Substitutions in a minibinder against papillomavirus protein E6

The target was protein E6 from Papillomaviridae: MEPRTLQELGLLFGITFGDLYLPCAFCNDILTFLDKSAFAFGQFTIAWRDGYPYGICRHCARTAAAYDMKFHLQKTVCVTEVESVTGIAFRDINVRCSACLRTLLPHEKGVLEAQHVSVHLIRNRWLARCTLCLTLH

The starting binder was a 66-residue minibinder: MKKFKGMTIDEFLDYLLNEDDEDSKQIAKILKNFLKQHSDIKFKNLEEFLDFFDDYYDNAFLKNDQ

Predicted complex (target, then binder):
């Protein structure tokens, strides 16, 4: 069975993920330690191609997010509209960052509600800026 | 994507590279590298290439959050 997470891959080889050589599927550069840390904390999964594992580095994750925003944006709405359309409380919706793709923490969804920040529908998924990307503009 | 219908892969990449924004240039670089990595696949047109990229990207790294 192929590992799906960086932690599982490390366990398979008997090493910490810091020692793994994991190429980026998009740029072919080896993920740095910070790239691997962001990959793990962002809840990304490993892509397997011909038996070789690939991840996504931070730069390519941001570029892929930009691609989705530019070419696959369906609509931009407020949190209350998301809840109205879905019938689901926003806190219970799994949301990734529209700028860096990492999974938002519960606190970050609360910030979006409090500050009336826009939510994007992209590929039939709801995305919005995480707290860091929200402050960077 | 409908506004790029009929455009070749190379024409689309050139379009992105000639945009004034850095994001478009970086997107072009990603797509070029991805095309190179999958050189064993002969894509008939731009739409087939982007459908493959979209499916790969969506299913490989962003676990369906169901």
């Amino acid at each position: 069975m192929e590992p799906r997470t960086l932690q599982e891959l490390g366990l398979l080889f008997g090493i910490t993920f810091g020692d793994l050589y994991l190429p980026c599927a998009f740029c072919n550069d080896i993920l740095t330690f910070l790239d691997k840390s962001a990959f793990a904390f962002g809840q990304f999964t490993i892509a397997w191609r011909d038996g070789y594992p690939y991840g996504i580095c931070r730069h390519c994750a941001r570029t892929a997010a930009a691609y989705d925003m530019k070419f696959h944006l369906q609509k931009t709405v407020c949190v209350t509209e998301v809840e109205s359309v879905t019938g689901i409380a926003f806190r219970d919706i799994n949301v990734r960052c529209s700028a860096c793709l990492r999974t938002l923490l519960p606190h970050e969804k609360g910030v979006l509600e409090a500050q009336h920040v826009s939510v994007h529908l992209i590929r039939n998924r709801w995305l919005a800026r995480c707290t860091l990307c929200l402050t960077l503009h | 994507m409908k506004k790029f219908k009929g455009m070749t892969i190379d024409e689309f990449l050139d379009y992105l590279l000639n945009e004034d924004d850095e994001d478009s240039k970086q997107i072009a670089k990603i797509l070029k590298n991805f095309l190179k990595q999958h050189s064993d696949i002969k894509f008939k047109n731009l739409e087939e290439f982007l459908d493959f990229f979209d499916d790969y990207y969506d299913n490989a790294f962003l676990k369906n959050d169901q």

All structures and outcomes described here came from computational prediction, and none was measured in an experiment.

The first variant combined L50→I and F61→D in binder helix 3. L50 had grazed target Y67, while F61 had rested against target A25, F26, A47, G55 and I56 and made a backbone hydrogen bond with T45. Predicted affinity was maintained, and the starting design remained the incumbent. I50 still grazed Y67, and D61 only brushed target F44, R96, L101 and R125. The contacts did not explain why losing the ring cost so little.

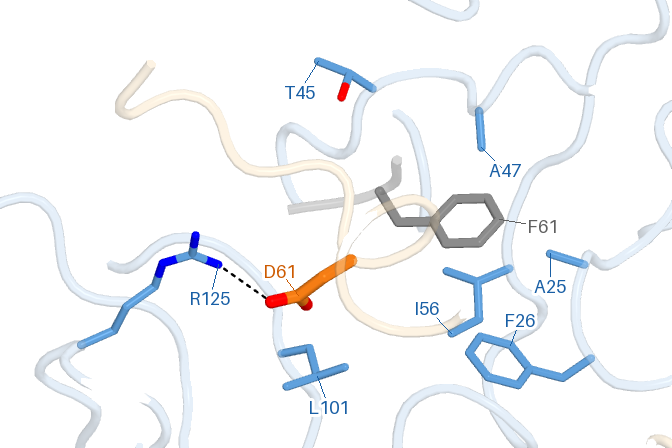
F61→D near target A25, F26, A47 and I56, with the old side chain gray, the new one orange and target residues blue. These views use one predicted model apiece and draw its polar contacts as dashes; a bond that most other predictions lack is treated as absent in the text.

The next variant carried M1→V and I27→H. M1 had touched target F71, and I27, in helix 2, had lain against target T63, A66 and Y67. This variant was predicted to be much the weaker binder. V1 kept F71 and added target H72, whereas H27 retained only Y67. A polar ring may have suited this largely nonpolar patch poorly, although neither substitution was tested alone.

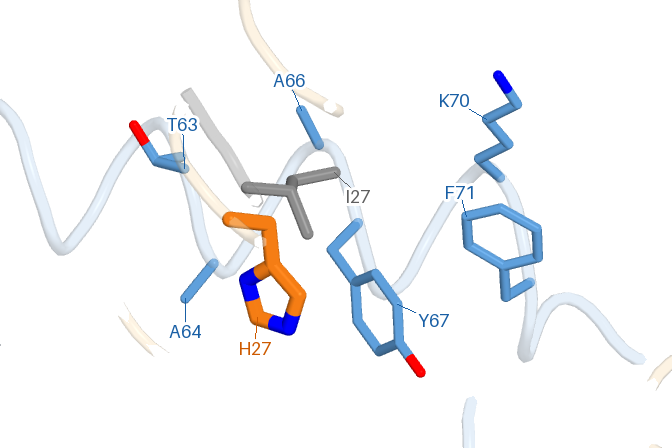
I27→H beside target T63, A66 and Y67.

D54→G and F61→R both altered helix 3. D54 had formed hydrogen bonds with target Y67 and H72 and a salt bridge with R123, and F61 had occupied the patch around target A47. In the modelled complex, the variant bound far less favorably than the incumbent. Both new residues made only marginal contact. Since F61→D had been tolerated, the likelier causes were the lost D54 bonds, a helix loosened by glycine, or added positive charge near the target's arginines.

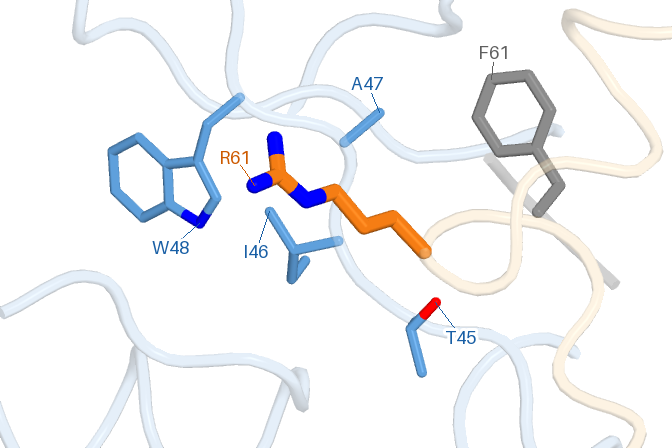
F61→R near target T45, I46, A47 and W48, with the old binder laid onto the new pose.

Q26→M in helix 2 was paired with Y57→W in helix 3. Q26 had touched target T63 and hydrogen-bonded to H59, while Y57 had contacted target F26, A64, L101 and R123 and hydrogen-bonded to D68. Computed affinity was essentially unchanged, and neither substitution was kept. M26 stayed against H59, and W57 preserved the tyrosine's contacts except with D68, suggesting that packing mattered more here than the hydrogen bonds.

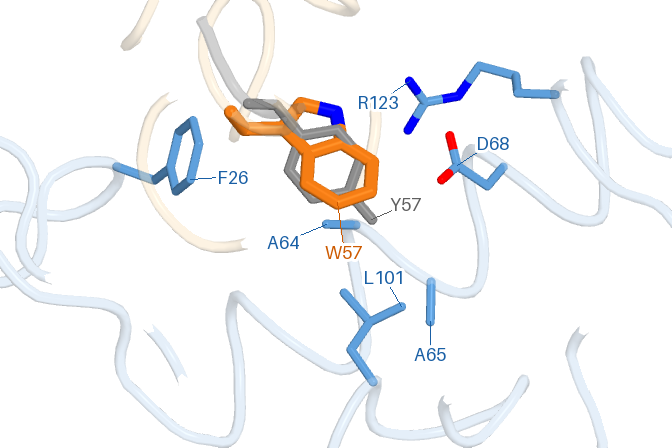
Y57→W among target F26, A64, D68, L101 and R123.

L16→R replaced a helix 1 leucine that had touched target F71, and F61→R again removed the ring beside target A47. The variant was predicted to be a far weaker binder than the incumbent. Neither arginine could be placed reliably, so no contacts could explain the result. Putting positive charges at two hydrophobic contact sites was a plausible cause.

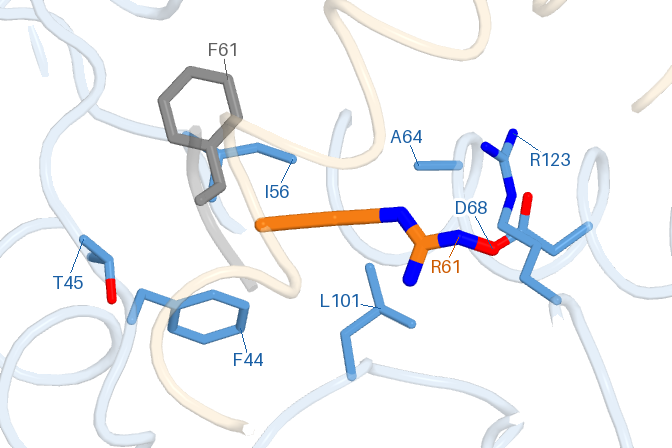
F61→R with target F44, T45, I56, L101 and R123.

I27→S and D54→Q changed two residues that had both contacted target Y67. The variant was predicted to bind less favorably than the incumbent. S27 only skimmed target T63 and Y67, and Q54 kept the hydrogen bond to target H72 but lost Y67 and R123. Reduced nonpolar bulk, the missing negative charge, or both probably accounted for the decline.

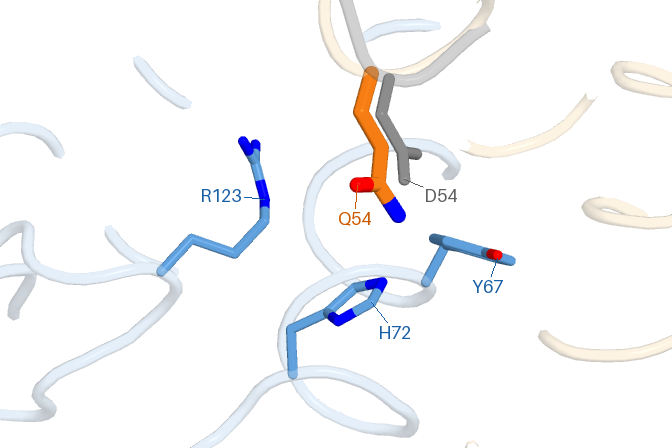
D54→Q beside target Y67, H72 and R123.

L62→Y and K63→Y lay in the loop after helix 3, where L62 had contacted target F44 and R96 and K63 had grazed target T45. Predicted affinity held steady, leaving the incumbent in place. Y62 hydrogen-bonded to target D68 and lay against R96, L101, R123 and R125, while Y63 scarcely reached R125. The new interactions may merely have offset the departure from F44.

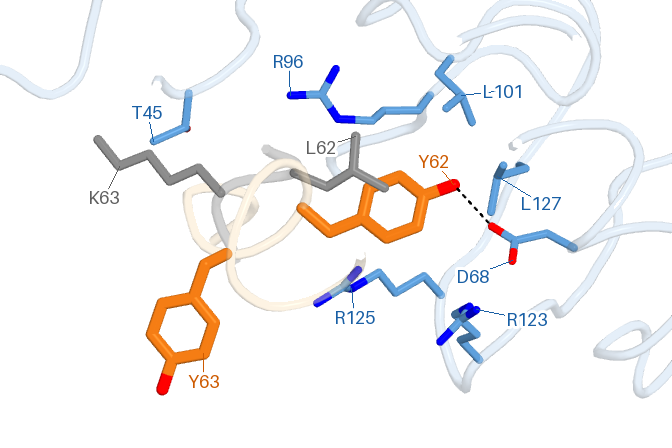
L62→Y and K63→Y with target T45, D68, R96, L101, R123 and R125.

I27→E and Q37→H were both in helix 2. I27 had covered target T63, A66 and Y67, and Q37 had hydrogen-bonded to target N28 and the A25 backbone. This variant was computed to be the weaker binder by a wide margin. E27 still touched T63 and Y67, and formed a salt bridge with target K70 and a hydrogen bond to the Y67 backbone. H37 leaned on target N28 and R49, and binder D54 lost its salt bridge to target R123. The cost of partly burying a carboxylate may have outweighed the new bonds.

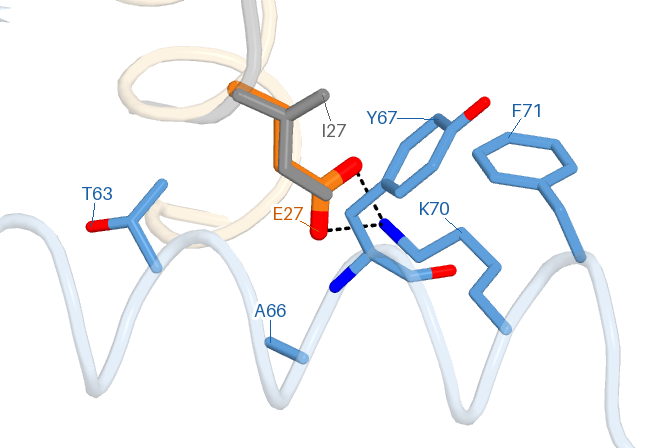
I27→E beside target T63, A66, Y67 and K70.

I27→A shortened the side chain facing target T63, A66 and Y67, while D65→P replaced a tail residue that had hydrogen-bonded to target N94 and paired with R96. The modelled variant bound far less favorably than the incumbent. A27 barely reached T63, and P65 only brushed target Q43 and N94. Lost packing at position 27 fitted the earlier results, although the proline could have contributed.

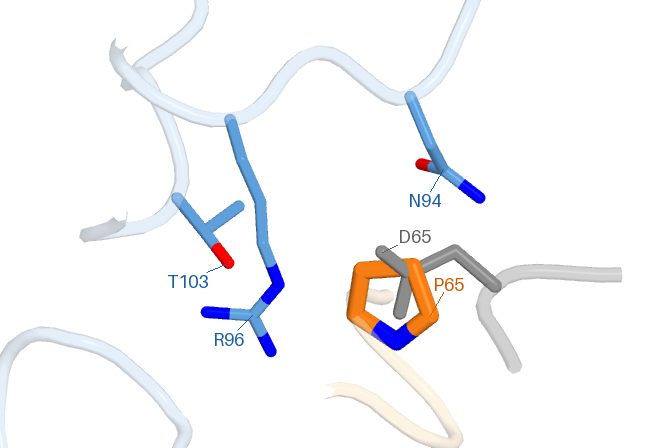
D65→P near target N94, R96 and T103, with the old binder laid onto the new pose.

Q26→R and D65→S replaced residues that had engaged target H59 and T63, and target N94 and R96, respectively. Expected affinity was maintained, and the starting design stayed the incumbent. R26 made only glancing contact, and S65 had no stable partner. The polar bonds at both positions thus appeared dispensable, which pointed toward I27→A as the main liability in the preceding variant.

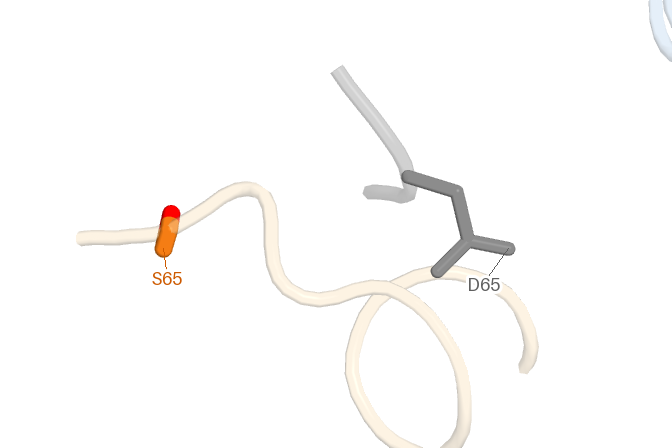
D65→S, with the old binder laid onto the new pose and no target residue close enough to draw.

I30→L in helix 2 was combined with F53→Y in helix 3. I30 had contacted target F26, C60 and T63, and F53 had contacted target F26 and Y67. The variant was predicted to be the stronger binder and became the incumbent, carrying both substitutions forward. L30 and Y53 kept the same partners, and among several nearby shifts, binder L31 gained contact with Y67. A subtly better fit was the likely reason, but neither substitution could be credited alone.

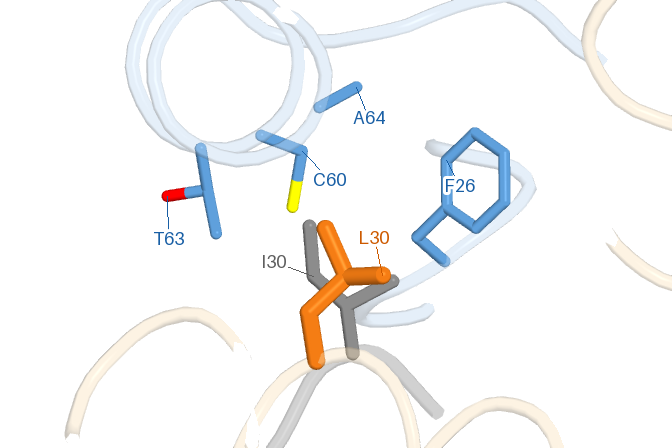
I30→L against target F26, C60, T63 and A64.

Q37→A and D65→E were made in this new incumbent, where Q37 had hydrogen-bonded to target R49 and the F26 backbone and D65 had grazed target N94. In the modelled complex, the variant bound about as favorably as the incumbent, and it was not retained. A37 made no lasting contact, and E65 formed a salt bridge with target R4. Such polar interactions may have been worth little in competition with water.

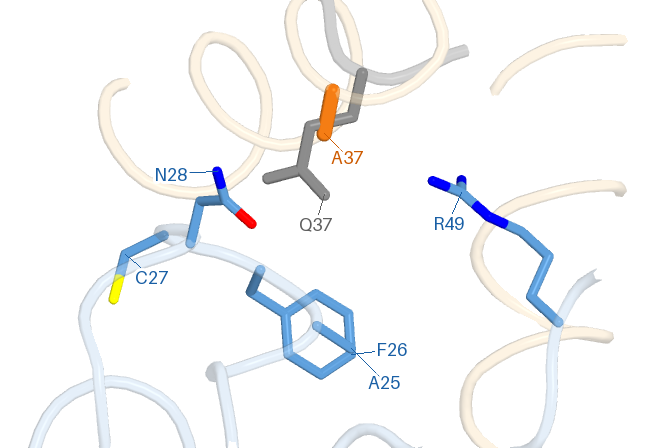
Q37→A near target F26, N28 and R49.

Q26→E and N33→H altered helix 2, where Q26 had bonded to target H59 and N33 had lightly touched target F26 and C27. Predicted affinity stayed about the same, and the incumbent stood. E26 preserved the hydrogen bond but lost the packing against H59, while H33 settled against C27, apparently an even exchange.

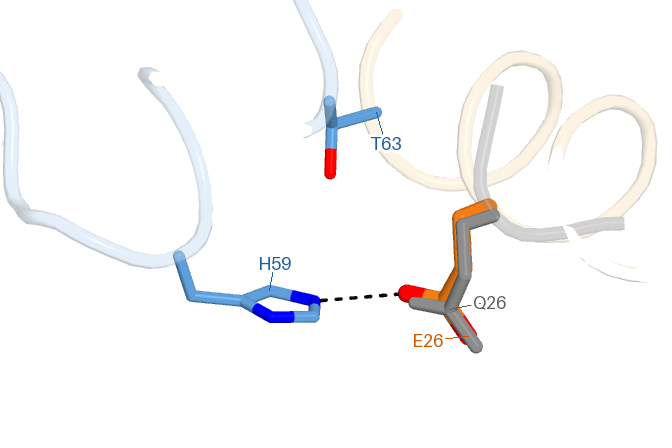
Q26→E beside target H59 and T63.

Q26→Y and F61→Y changed the residues facing target H59 and the target A47 patch, respectively. The variant was predicted to be neither stronger nor weaker and was set aside. Y26 lay against H59. Y61 kept the phenylalanine's packing partners but hydrogen-bonded to the backbone of target G55 instead of T45, so the patch seemed to accept a hydroxyl without rewarding it.

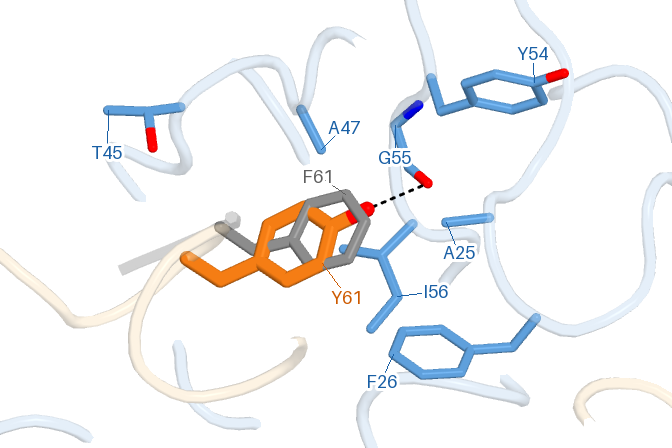
F61→Y among target A25, F26, T45, A47, G55 and I56.

H38→D, in the loop after helix 2, accompanied D54→Y. H38 had touched and hydrogen-bonded to target R49, and D54 had linked target Y67, H72 and R123. The variant was computed to bind less favorably than the incumbent. D38 formed a salt bridge with R49 but sat near the like charge of target D50. Y54 contacted the aspartate's former partners and hydrogen-bonded to target D68 and H72, but could not form the R123 salt bridge. Either electrostatic change could have been responsible.

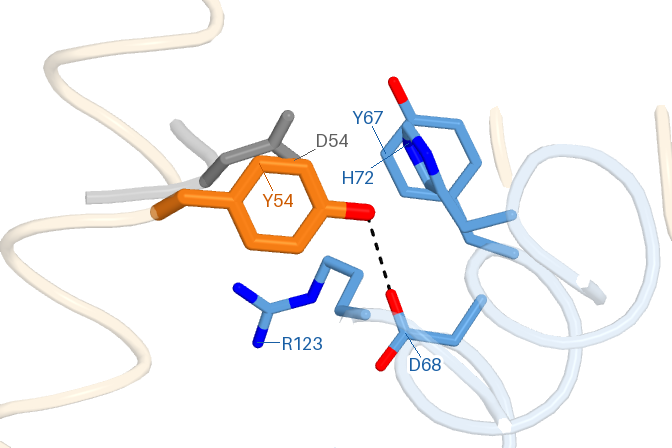
D54→Y among target Y67, D68, H72 and R123.

H38→F replaced the histidine beside target R49, and D58→P replaced a helix 3 aspartate that had formed a salt bridge with target R125. Predicted affinity increased, and both substitutions were kept. F38 rested against R49, P58 lay against target R123, and binder F61 gained contact with target F39. Nonpolar packing along the arginine side chains may have outweighed the lost polar bonds, or proline may have favorably reshaped the end of the helix. The two substitutions were not separated.

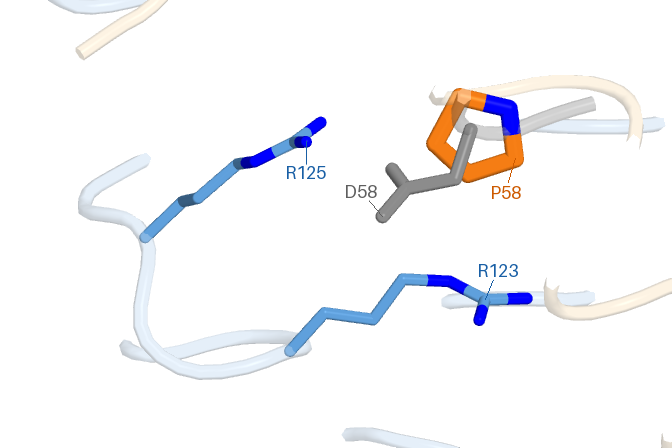
D58→P beside target R123 and R125.

The best design overall carried I30→L, H38→F, F53→Y and D58→P. It was predicted to bind better than the starting design, with a confidently modelled interface.

Its sequence was: MKKFKGMTIDEFLDYLLNEDDEDSKQIAKLLKNFLKQFSDIKFKNLEEFLDFYDDYYPNAFLKNDQ

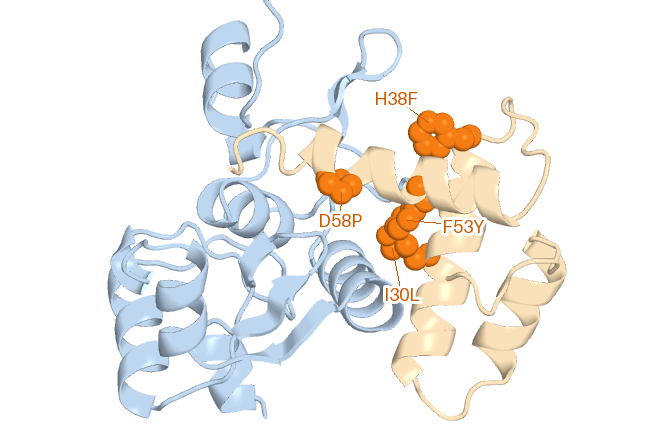
The final complex, with the target pale blue, the binder pale orange and side chains that differ from the start shown as orange spheres.

Because substitutions came in pairs, preferences at single positions remained inferences. The predictions favored a binder that covered target F26, C60, T63, A66 and Y67 with aliphatic side chains at I27 and L30 and aromatic ones at Y53 and position 57, where tyrosine or tryptophan served. They also favored aspartate at binder position 54, bridging target Y67, H72 and R123, and the nonpolar pair F38 and P58 against target R49 and R123. Binder M1, F4, F12 and L16 supplied a hydrophobic cluster around target F71, although its importance was little tested.

Binder positions 26, 33, 37, 62, 63 and 65 each tolerated at least one replacement, and position 61 accepted tyrosine and even aspartate. The predictions disfavored every variant with a small, polar or charged residue at 27, a replacement for D54, or arginine at 61. On the whole, they favored well-fitted nonpolar packing with the D54 salt bridge preserved over additional polar bonds at the edge of the interface.